Side-chain swaps in a nanobody against bacterial gluconokinase

Our target is a bacterial gluconokinase, with this sequence: MIVVLMGVSGSGKTTVGKLLAADLDWQFVDADDFHPTANVEKMRHGLPLNDDDRLPWLNSLREYLEGADSRGKSLVLACSALKHNYRDYLRADRPEVVRFVYLHGSPELIAKRQAERRGHFMPPGLLQSQFETLEPPVDAIRVDITPAPEIIAERILRELQLREAAPP

Our starting nanobody, numbered sequentially along its chain, is: EVQLAESGGGLVEPGGSLRLSCAASGRSISDLQMGWGRQAPGKQRELVATISRRGHTLYVDSVKGRFTISRDNAKNTVYLQMNSLKPEDTAVYYCNAYERLPSGGLEESWGQGTQVTVSS

Predicted starting complex, target first:
Amino acid sequence: MIVVLMGVSGSGKTTVGKLLAADLDWQFVDADDFHPTANVEKMRHGLPLNDDDRLPWLNSLREYLEGADSRGKSLVLACSALKHNYRDYLRADRPEVVRFVYLHGSPELIAKRQAERRGHFMPPGLLQSQFETLEPPVDAIRVDITPAPEIIAERILRELQLREAAPP
Amino acid sequence: EVQLAESGGGLVEPGGSLRLSCAASGRSISDLQMGWGRQAPGKQRELVATISRRGHTLYVDSVKGRFTISRDNAKNTVYLQMNSLKPEDTAVYYCNAYERLPSGGLEESWGQGTQVTVSS
């Protein structure tokens, strides 16, 4: 099974994802590690990615997930996956294999948490751009990010166990 | 390390077609994600299509349904079939290759480009 933690930058995907992967004894993977260098530089300078910037990134992710599934490997993927078509491409008609968890929080909460970090990677205009791009998922586990990361990971784990025990 | 040489550009009327070729050398493309980008005068280069090692294709919306990327690994060549060309498709077209780094990221290589002009 592949669990994709999605949401805007600063929603806690990496922190929660590492905790959840540790609880499951699964690999943790960060989708940002699959960007070409040009995309990394663009994000480092606070510039938003457009759709054409994401094409090689999406292809590399899909190939990675297909490889993991064919080997029977389970993992947690941290990936913004803000649009329906990105999620559909990564799912690739495998809804029983690839499942999305939406880490949702208000723009105000996320901006506040980023300002409290040594947050060097998220200018205010970039966060607003991500919320404007976000197409909230219909068929995903939705988890509020207000609690501590450990509580969020525990809630996700419980939701995954409930859905796995329930017939479609 | 991979060298890319584009060909097949030219002048075409609106609604016309062109087929671009990208001959690769120095390395087999069979292990590379390949793509096409374009740069119009005064604009930044943009990607238009990619093709994975396994043949999965992605397009930007502006060319979807009109452009087709393909690969022939035996000839070490990538193609871009461009149909229903519009004046806004006028650009220098570049072939590119993506190599997966051990760290997980992608390193890009670009060709020299071939001019496509769509003029009424």
């Amino acid at each position: 099974m592949i669990v994709v933690l999605m949401g805007v930058s600063g929603s806690g995907k990496t922190t929660v994802g590492k905790l959840l992967a540790a609880d499951l004894d699964w690999q943790f993977v960060d989708a940002d590690d699959f960007h070409p260098t040009a995309n990394v530089e663009k994000m480092r300078h606070g510039l938003p990615l457009n759709d054409d910037d994401r094409l090689p990134w999406l292809n590399s992710l899909r190939e990675y997930l297909e490889g993991a599934d064919s080997r029977g490997k389970s993992l947690v993927l941290a990936c913004s996956a803000l649009k329906h078509n990105y999620r559909d491409y990564l799912r690739a008609d495998r809804p029983e294999v690839v499942r999305f968890v939406y880490l949702h929080g208000s723009p105000e909460l996320i901006a506040k948490r980023q300002a409290e970090r040594r947050g060097h990677f998220m200018p205010p205009g970039l966060l607003q751009s991500q919320f404007e791009t976000l197409e909230p998922p219909v068929d995903a586990i939705r988890v509020d990010i207000t609690p501590a990361p450990e509580i969020i990971a525990e809630r996700i784990l419980r939701e995954l166990q409930l859905r796995e025990a329930a017939p479609p | 390390e991979v060298q890319l040489a584009e060909s097949g550009g030219g002048l075409v009327e609106p609604g016309g077609s062109l087929r671009l070729s990208c001959a690769a050398s120095g390395r087999s493309i069979s292990d590379l994600q390949m793509g096409w980008g374009r740069q119009a005068p005064g604009k930044q280069r943009e990607l238009v299509a990619t093709i994975s090692r396994r043949g999965h294709t992605l397009y930007v919306d502006s060319v979807k349904g009109r452009f087709t990327i393909s690969r022939d690994n035996a000839k070490n060549t990538v193609y871009l079939q461009m149909n229903s060309l519009k004046p806004e498709d006028t650009a220098v077209y570049y072939c590119n290759a993506y190599e997966r780094l051990p760290s997980g990221g992608l390193e890009e290589s670009w060709g020299q480009g071939t001019q496509v002009t769509v003029s009424s």

Every structure and outcome here comes from a model, and none has been checked by experiment.

We begin in the binder's CDR3 with p.Gly105Arg. The glycine has no side chain to offer and makes a backbone-to-backbone hydrogen bond with the target's Asp33. The swap is predicted to be advantageous. Arginine keeps that bond and also lies against the target's Val40, so the likely benefit is added contact on top of an intact backbone anchor. This becomes our working design.

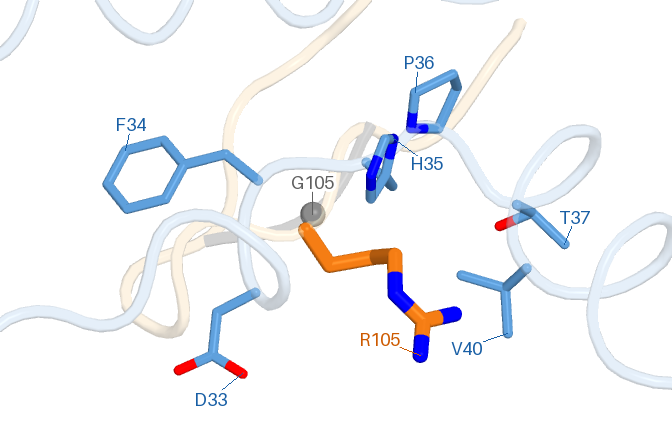
The p.Gly105Arg site beside target residues Asp33 to Thr37 and Val40, with the old side chain in gray, the new one in orange and the target's residues in blue. Here and below, any dashes link polar atoms that lie close in one sampled model; the discussion ignores those that don't recur across predictions.

Now take p.Ser52Arg, in CDR2. This serine sits against the target's Asn59 and Glu63 and hydrogen-bonds to the glutamate. Computed binding goes down sharply, and the model cannot place the nanobody with confidence. An arginine near a glutamate sounds attractive, but the serine probably occupies a space too tight for so long a side chain. We keep the serine.

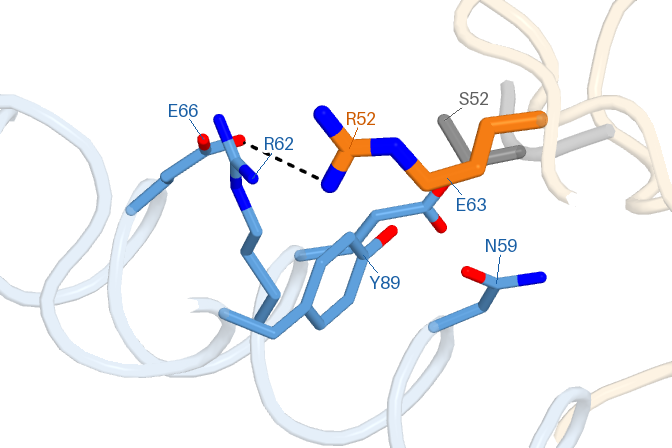
The p.Ser52Arg site with target residues Asn59, Arg62, Glu63, Glu66 and Tyr89.

Back in CDR3, the next candidate is p.Ser103Ile, at a serine that only grazes the target's Asp33. The modelled interaction gets much weaker, and the swap is dropped. Isoleucine has just as little contact, while the binder's Leu106 loses its packing on target His35 and its Glu108 leaves target Pro36. The loop may have shifted, but the contacts at position 103 do not explain the loss.

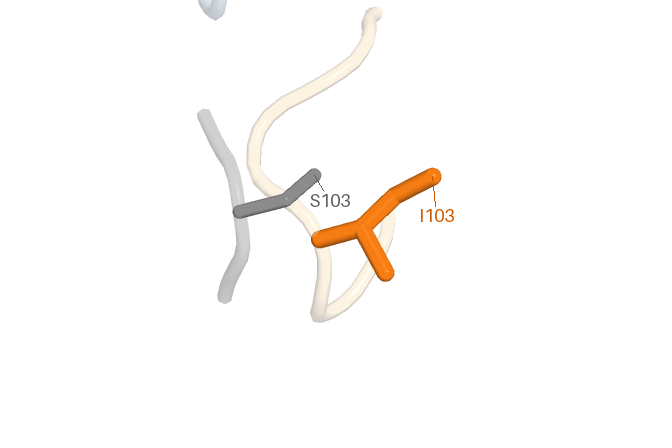
The p.Ser103Ile site, with no target residue near enough to be drawn.

One residue along is p.Gly104Arg, where the glycine just brushes the target's Asp33 and Phe34. Here computed binding goes up. The arginine rests on target Val29, Asp33 and Phe34, forms a salt bridge with Asp33 and hydrogen-bonds to Tyr64. It seems to suit a patch that offers both greasy surface for its stem and polar partners for its tip. The working design now carries Arg104 and Arg105.

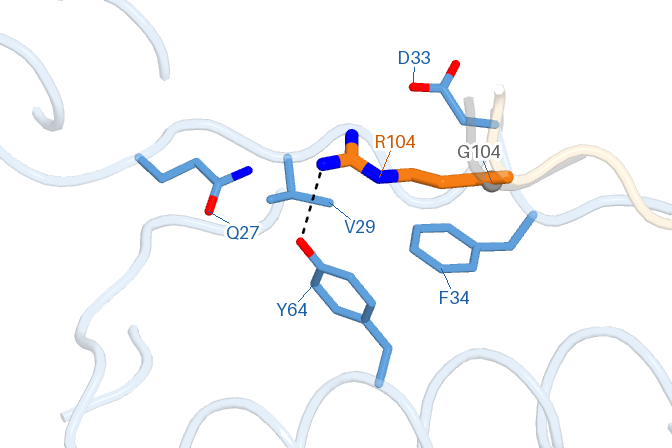
The p.Gly104Arg site with target residues Gln27, Val29, Asp33, Phe34 and Tyr64.

What about p.Arg105Lys? In the working design, this arginine hydrogen-bonds to the backbone of target Asp32 and His35, leans on Val40 and keeps the backbone link to Asp33. The swap is predicted to be severely damaging. Lysine retains only the backbone link. Since the charge is unchanged, what probably matters is arginine's broad, flat guanidinium group, which can donate hydrogen bonds in several directions at once. Arginine stays.

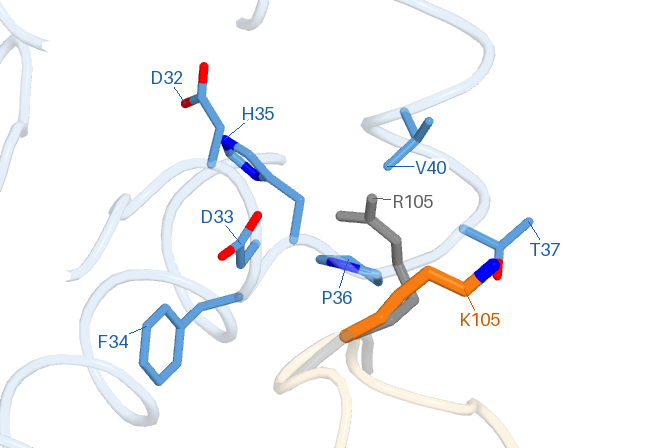
The p.Arg105Lys site with target residues Asp32 to Thr37 and Val40.

Next comes p.Tyr98Phe, also in CDR3, where the tyrosine lies against the target's Pro36 and Pro56. This is predicted to be tolerated, with essentially no change. Phenylalanine meets the same prolines, which suggests that the ring does the work and the hydroxyl adds little. With nothing gained, we stay with tyrosine.

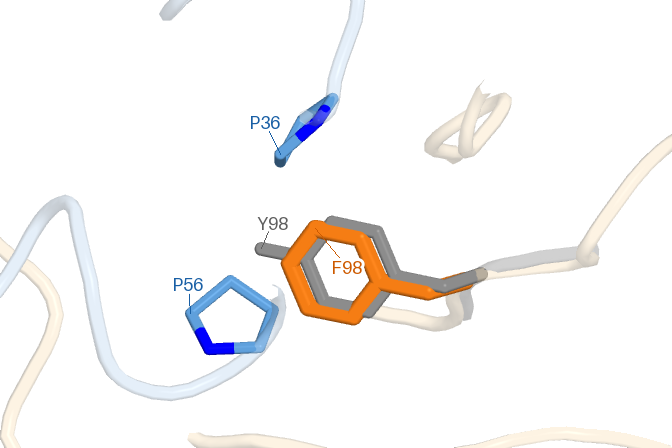
The p.Tyr98Phe site with target residues Pro36 and Pro56.

Now consider a combination, p.His56Phe/p.Arg105His/p.Leu106Asn. The binder's His56, in CDR2, touches target Arg62 and hydrogen-bonds to Glu66, and Arg105 holds the backbone around target Asp33. Leu106 pairs its backbone with target His35 and Thr37 while nestling against His35, Pro36, Pro56 and Ser60. Computed binding falls steeply, and no reliable pose emerges. Losing the arginine's reach or making the leucine polar could each be costly, as could losing the histidine's hydrogen bond, but we cannot divide the blame. None of these swaps is kept.

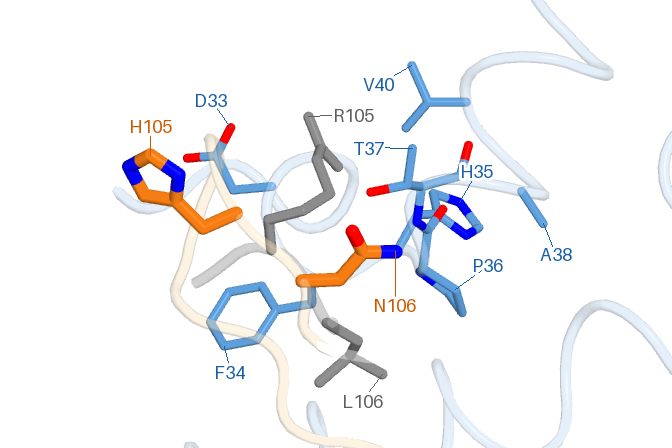
The p.Arg105His and p.Leu106Asn swaps laid onto the earlier design's pose, with target residues Asp33 to Ala38 and Val40.

The next candidate is p.Arg54Ser/p.Ser103Thr/p.Arg104Gly. Arg54, in CDR2, forms a salt bridge with target Glu66, Ser103 skims target Asp33, and Arg104 covers the patch around target Phe34. The modelled interaction stays about the same. Ser54 makes a backbone hydrogen bond to target Glu63, while Thr103 and Gly104 hardly reach the target. That is surprising after the earlier gain at 104. The other swaps may compensate, though the contacts do not clearly show how. The working design is unchanged.

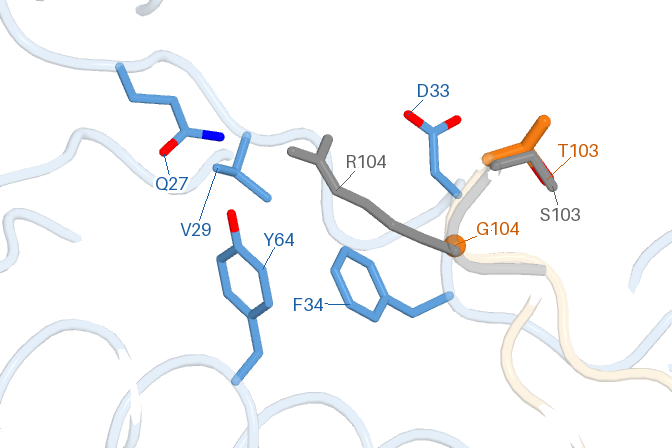
The p.Ser103Thr and p.Arg104Gly sites with target residues Gln27, Val29, Asp33, Phe34 and Tyr64.

In p.Ser52Gly/p.Tyr98Arg/p.Arg104Asp, we replace the serine bonded to target Glu63, the ring on the target's prolines and the arginine paired with target Asp33. The set is predicted to be heavily damaging, leaving the model without a dependable docking. Asp104 would bring a negative charge up to the target's aspartate, but the missing ring or hydroxyl could matter just as much. We discard the set.

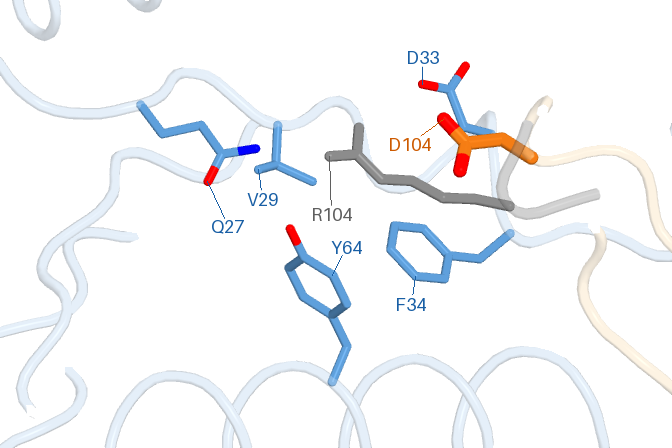
The p.Arg104Asp swap laid onto the earlier design's pose, with target residues Gln27, Val29, Asp33, Phe34 and Tyr64.

Then there is p.Ile51Val/p.Arg54Tyr/p.Ser103Lys. Ile51, in CDR2, scarcely meets target Asn59, Arg54 pairs with target Glu66, and Ser103 is at the fringe of target Asp33. The modelled interaction gets weaker. Val51 remains marginal, Tyr54 rests on target Glu63 with no salt bridge, and Lys103 finds no steady partner. The binder's Arg100 also loses its packing on target Phe34 and its bond to the backbone of Ser60. A disturbed CDR3 is one possible reason, though no single swap is isolated, and we keep none.

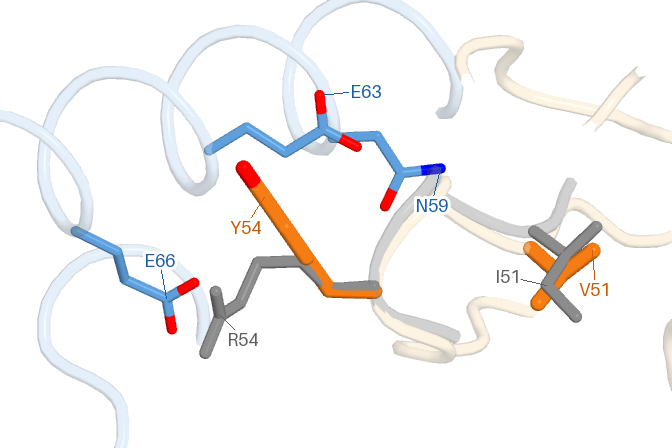
The p.Ile51Val and p.Arg54Tyr sites with target residues Asn59, Glu63 and Glu66.

Our next combination is p.Arg53Gly/p.Arg54Thr/p.Tyr98Pro. Arg53, in CDR2, holds target Glu63 through a salt bridge and a backbone hydrogen bond, Arg54 reaches target Glu66, and Tyr98 lies on the prolines. Computed binding drops a long way, with no trustworthy pose to inspect. Both positive charges facing the glutamates are gone, and proline removes the aromatic ring while constraining the backbone. Any of these might contribute, and the candidate is set aside.

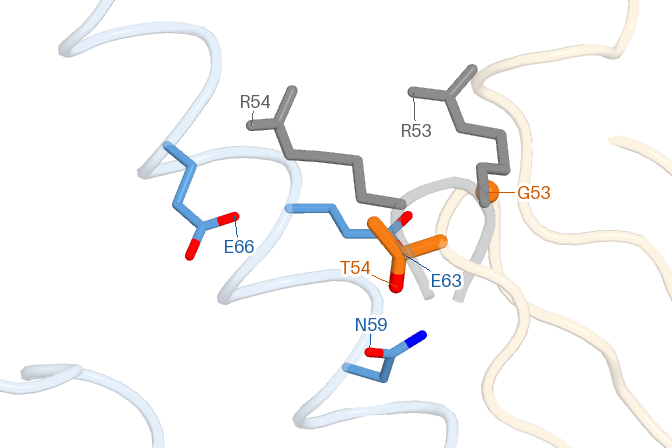
The p.Arg53Gly and p.Arg54Thr sites with target residues Asn59, Glu63 and Glu66.

Now a single swap, p.Leu106Val. Recall that this leucine bonds through its backbone to target His35 and Thr37, and touches His35, Pro36, Pro56 and Ser60. The modelled interaction becomes far weaker. Valine sits on target Phe34, His35 and Pro36 and still bonds to Thr37, but it loses Pro56, Ser60 and the backbone bond to His35. Leucine's extra length probably lets it bridge the target's loop and the neighbouring helix, so we retain it.

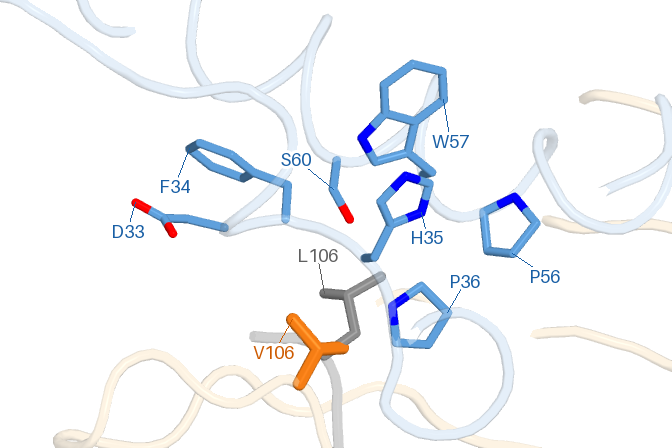
The p.Leu106Val site with target residues Asp33 to Pro36, Pro56, Trp57 and Ser60.

Consider p.Arg53Thr/p.Leu58Ile/p.Arg104Gly. Arg53 pairs with target Glu63, and Arg104 with target Asp33. The binder's Leu58, in CDR2, fits against the target's Leu55, Leu58, Asn59 and Tyr89. Together, the swaps are predicted to be very damaging. Thr53 still hydrogen-bonds to Glu63 but cannot form the salt bridge, Ile58 keeps the same neighbours, and Gly104 gives up most of its contact. Gly104 was tolerated in another combination, so suspicion also falls on the lost charge at 53 or the altered branching at 58. We carry none forward.

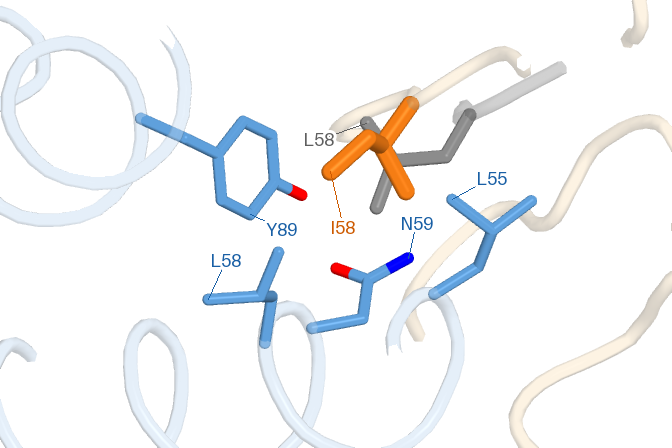
The p.Leu58Ile site with the target's Leu55, Leu58, Asn59 and Tyr89.

Next is p.His56Arg/p.Arg100Gln/p.Glu108Ser. His56 touches target Arg62 and bonds to Glu66. In CDR3, Arg100 lies on target Phe34 and Tyr64 and bonds to Ser60, while Glu108 only skirts target Pro36 and Ala38. Computed binding goes up. Arg56 forms a salt bridge with Glu66, apparently taking over from Arg54, and a backbone hydrogen bond to target Asn59, though it sits near the like charge of Arg62. Gln100 keeps a bond to Ser60, and Ser108 stays peripheral. The new salt bridge is a plausible reason, but the credit belongs to the set, and all three enter the working design.

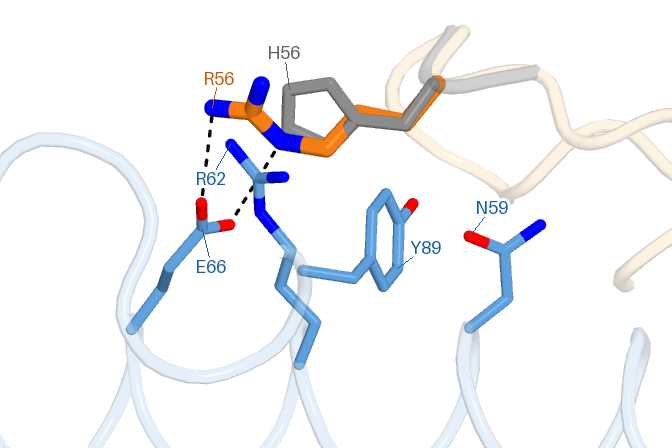
The p.His56Arg site with target residues Asn59, Arg62, Glu66 and Tyr89.

On that background we try p.Arg54Lys. Arg54 now makes only a backbone hydrogen bond to target Glu63. Computed binding holds about level. Lysine has only a glancing contact with Glu63, so this position seems to contribute little here. We leave the arginine in place.

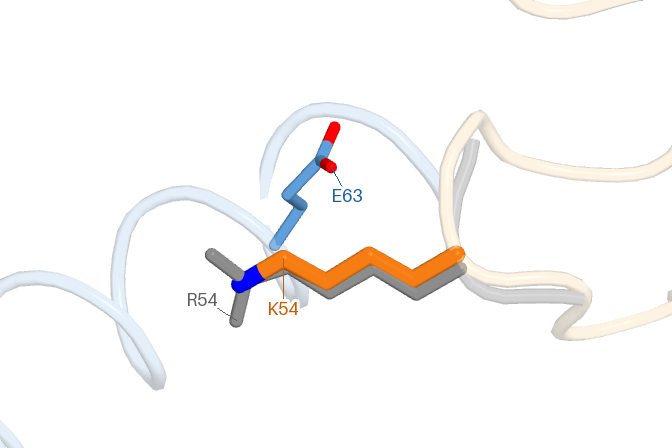
The p.Arg54Lys site with target residue Glu63.

We turn to p.Leu58Thr, at the binder leucine that meets the target's Leu55, Leu58, Asn59 and Tyr89. The modelled interaction weakens greatly. Threonine reaches only Tyr89, and the binder's framework Leu47 loses its hold on target Asp52. A shorter, more polar side chain probably leaves this largely hydrophobic patch poorly covered. Leucine stays.

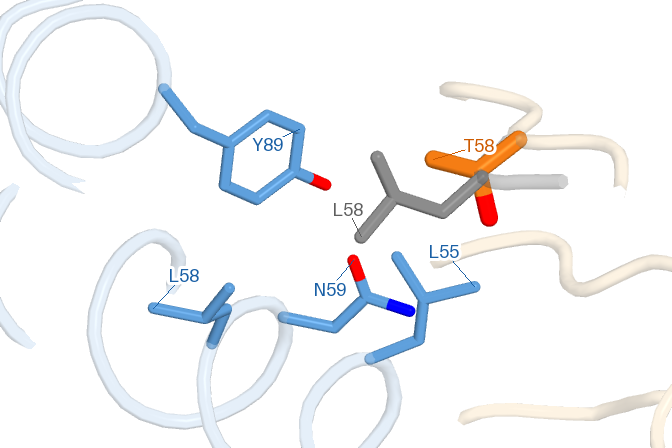
The p.Leu58Thr site with the target's Leu55, Leu58, Asn59 and Tyr89.

The best design overall is therefore p.His56Arg/p.Arg100Gln/p.Gly104Arg/p.Gly105Arg/p.Glu108Ser, with a confidently modelled interface and predicted binding far better than at the start. Its sequence is: EVQLAESGGGLVEPGGSLRLSCAASGRSISDLQMGWGRQAPGKQRELVATISRRGRTLYVDSVKGRFTISRDNAKNTVYLQMNSLKPEDTAVYYCNAYEQLPSRRLESSWGQGTQVTVSS

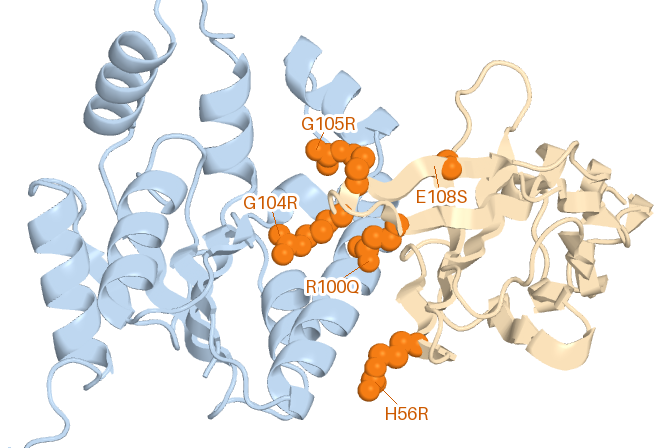
The whole final complex, with the target in pale blue, the binder in pale orange and the side chains that differ from the start as orange spheres.

So what does this target want? Along its stretch from Asp32 to Val40, the predictions favor a CDR3 that pairs backbone with backbone, with arginine at binder position 105 to bond to the target's main chain. Arginine at 104 helps on its own, although it appears more dispensable. For the nonpolar surfaces, they favor leucine at 106 to span target Pro36 and Pro56, an aromatic ring at 98 on those same prolines, and leucine at 58 against target Leu55 and Tyr89.

Facing the target's Glu63 and Glu66, the predictions favor a small serine at binder position 52 and, on evidence from combinations only, arginines at 53 and 56. Position 54 looks more forgiving, and Gln100 and Ser108 are supported only as partners of Arg56. The modelled results argue against arginine at 52, isoleucine at 103, lysine at 105, valine at 106 and threonine at 58. In these predictions, the right charge or a similar chemistry helps only when the side chain also has the shape and reach for its site.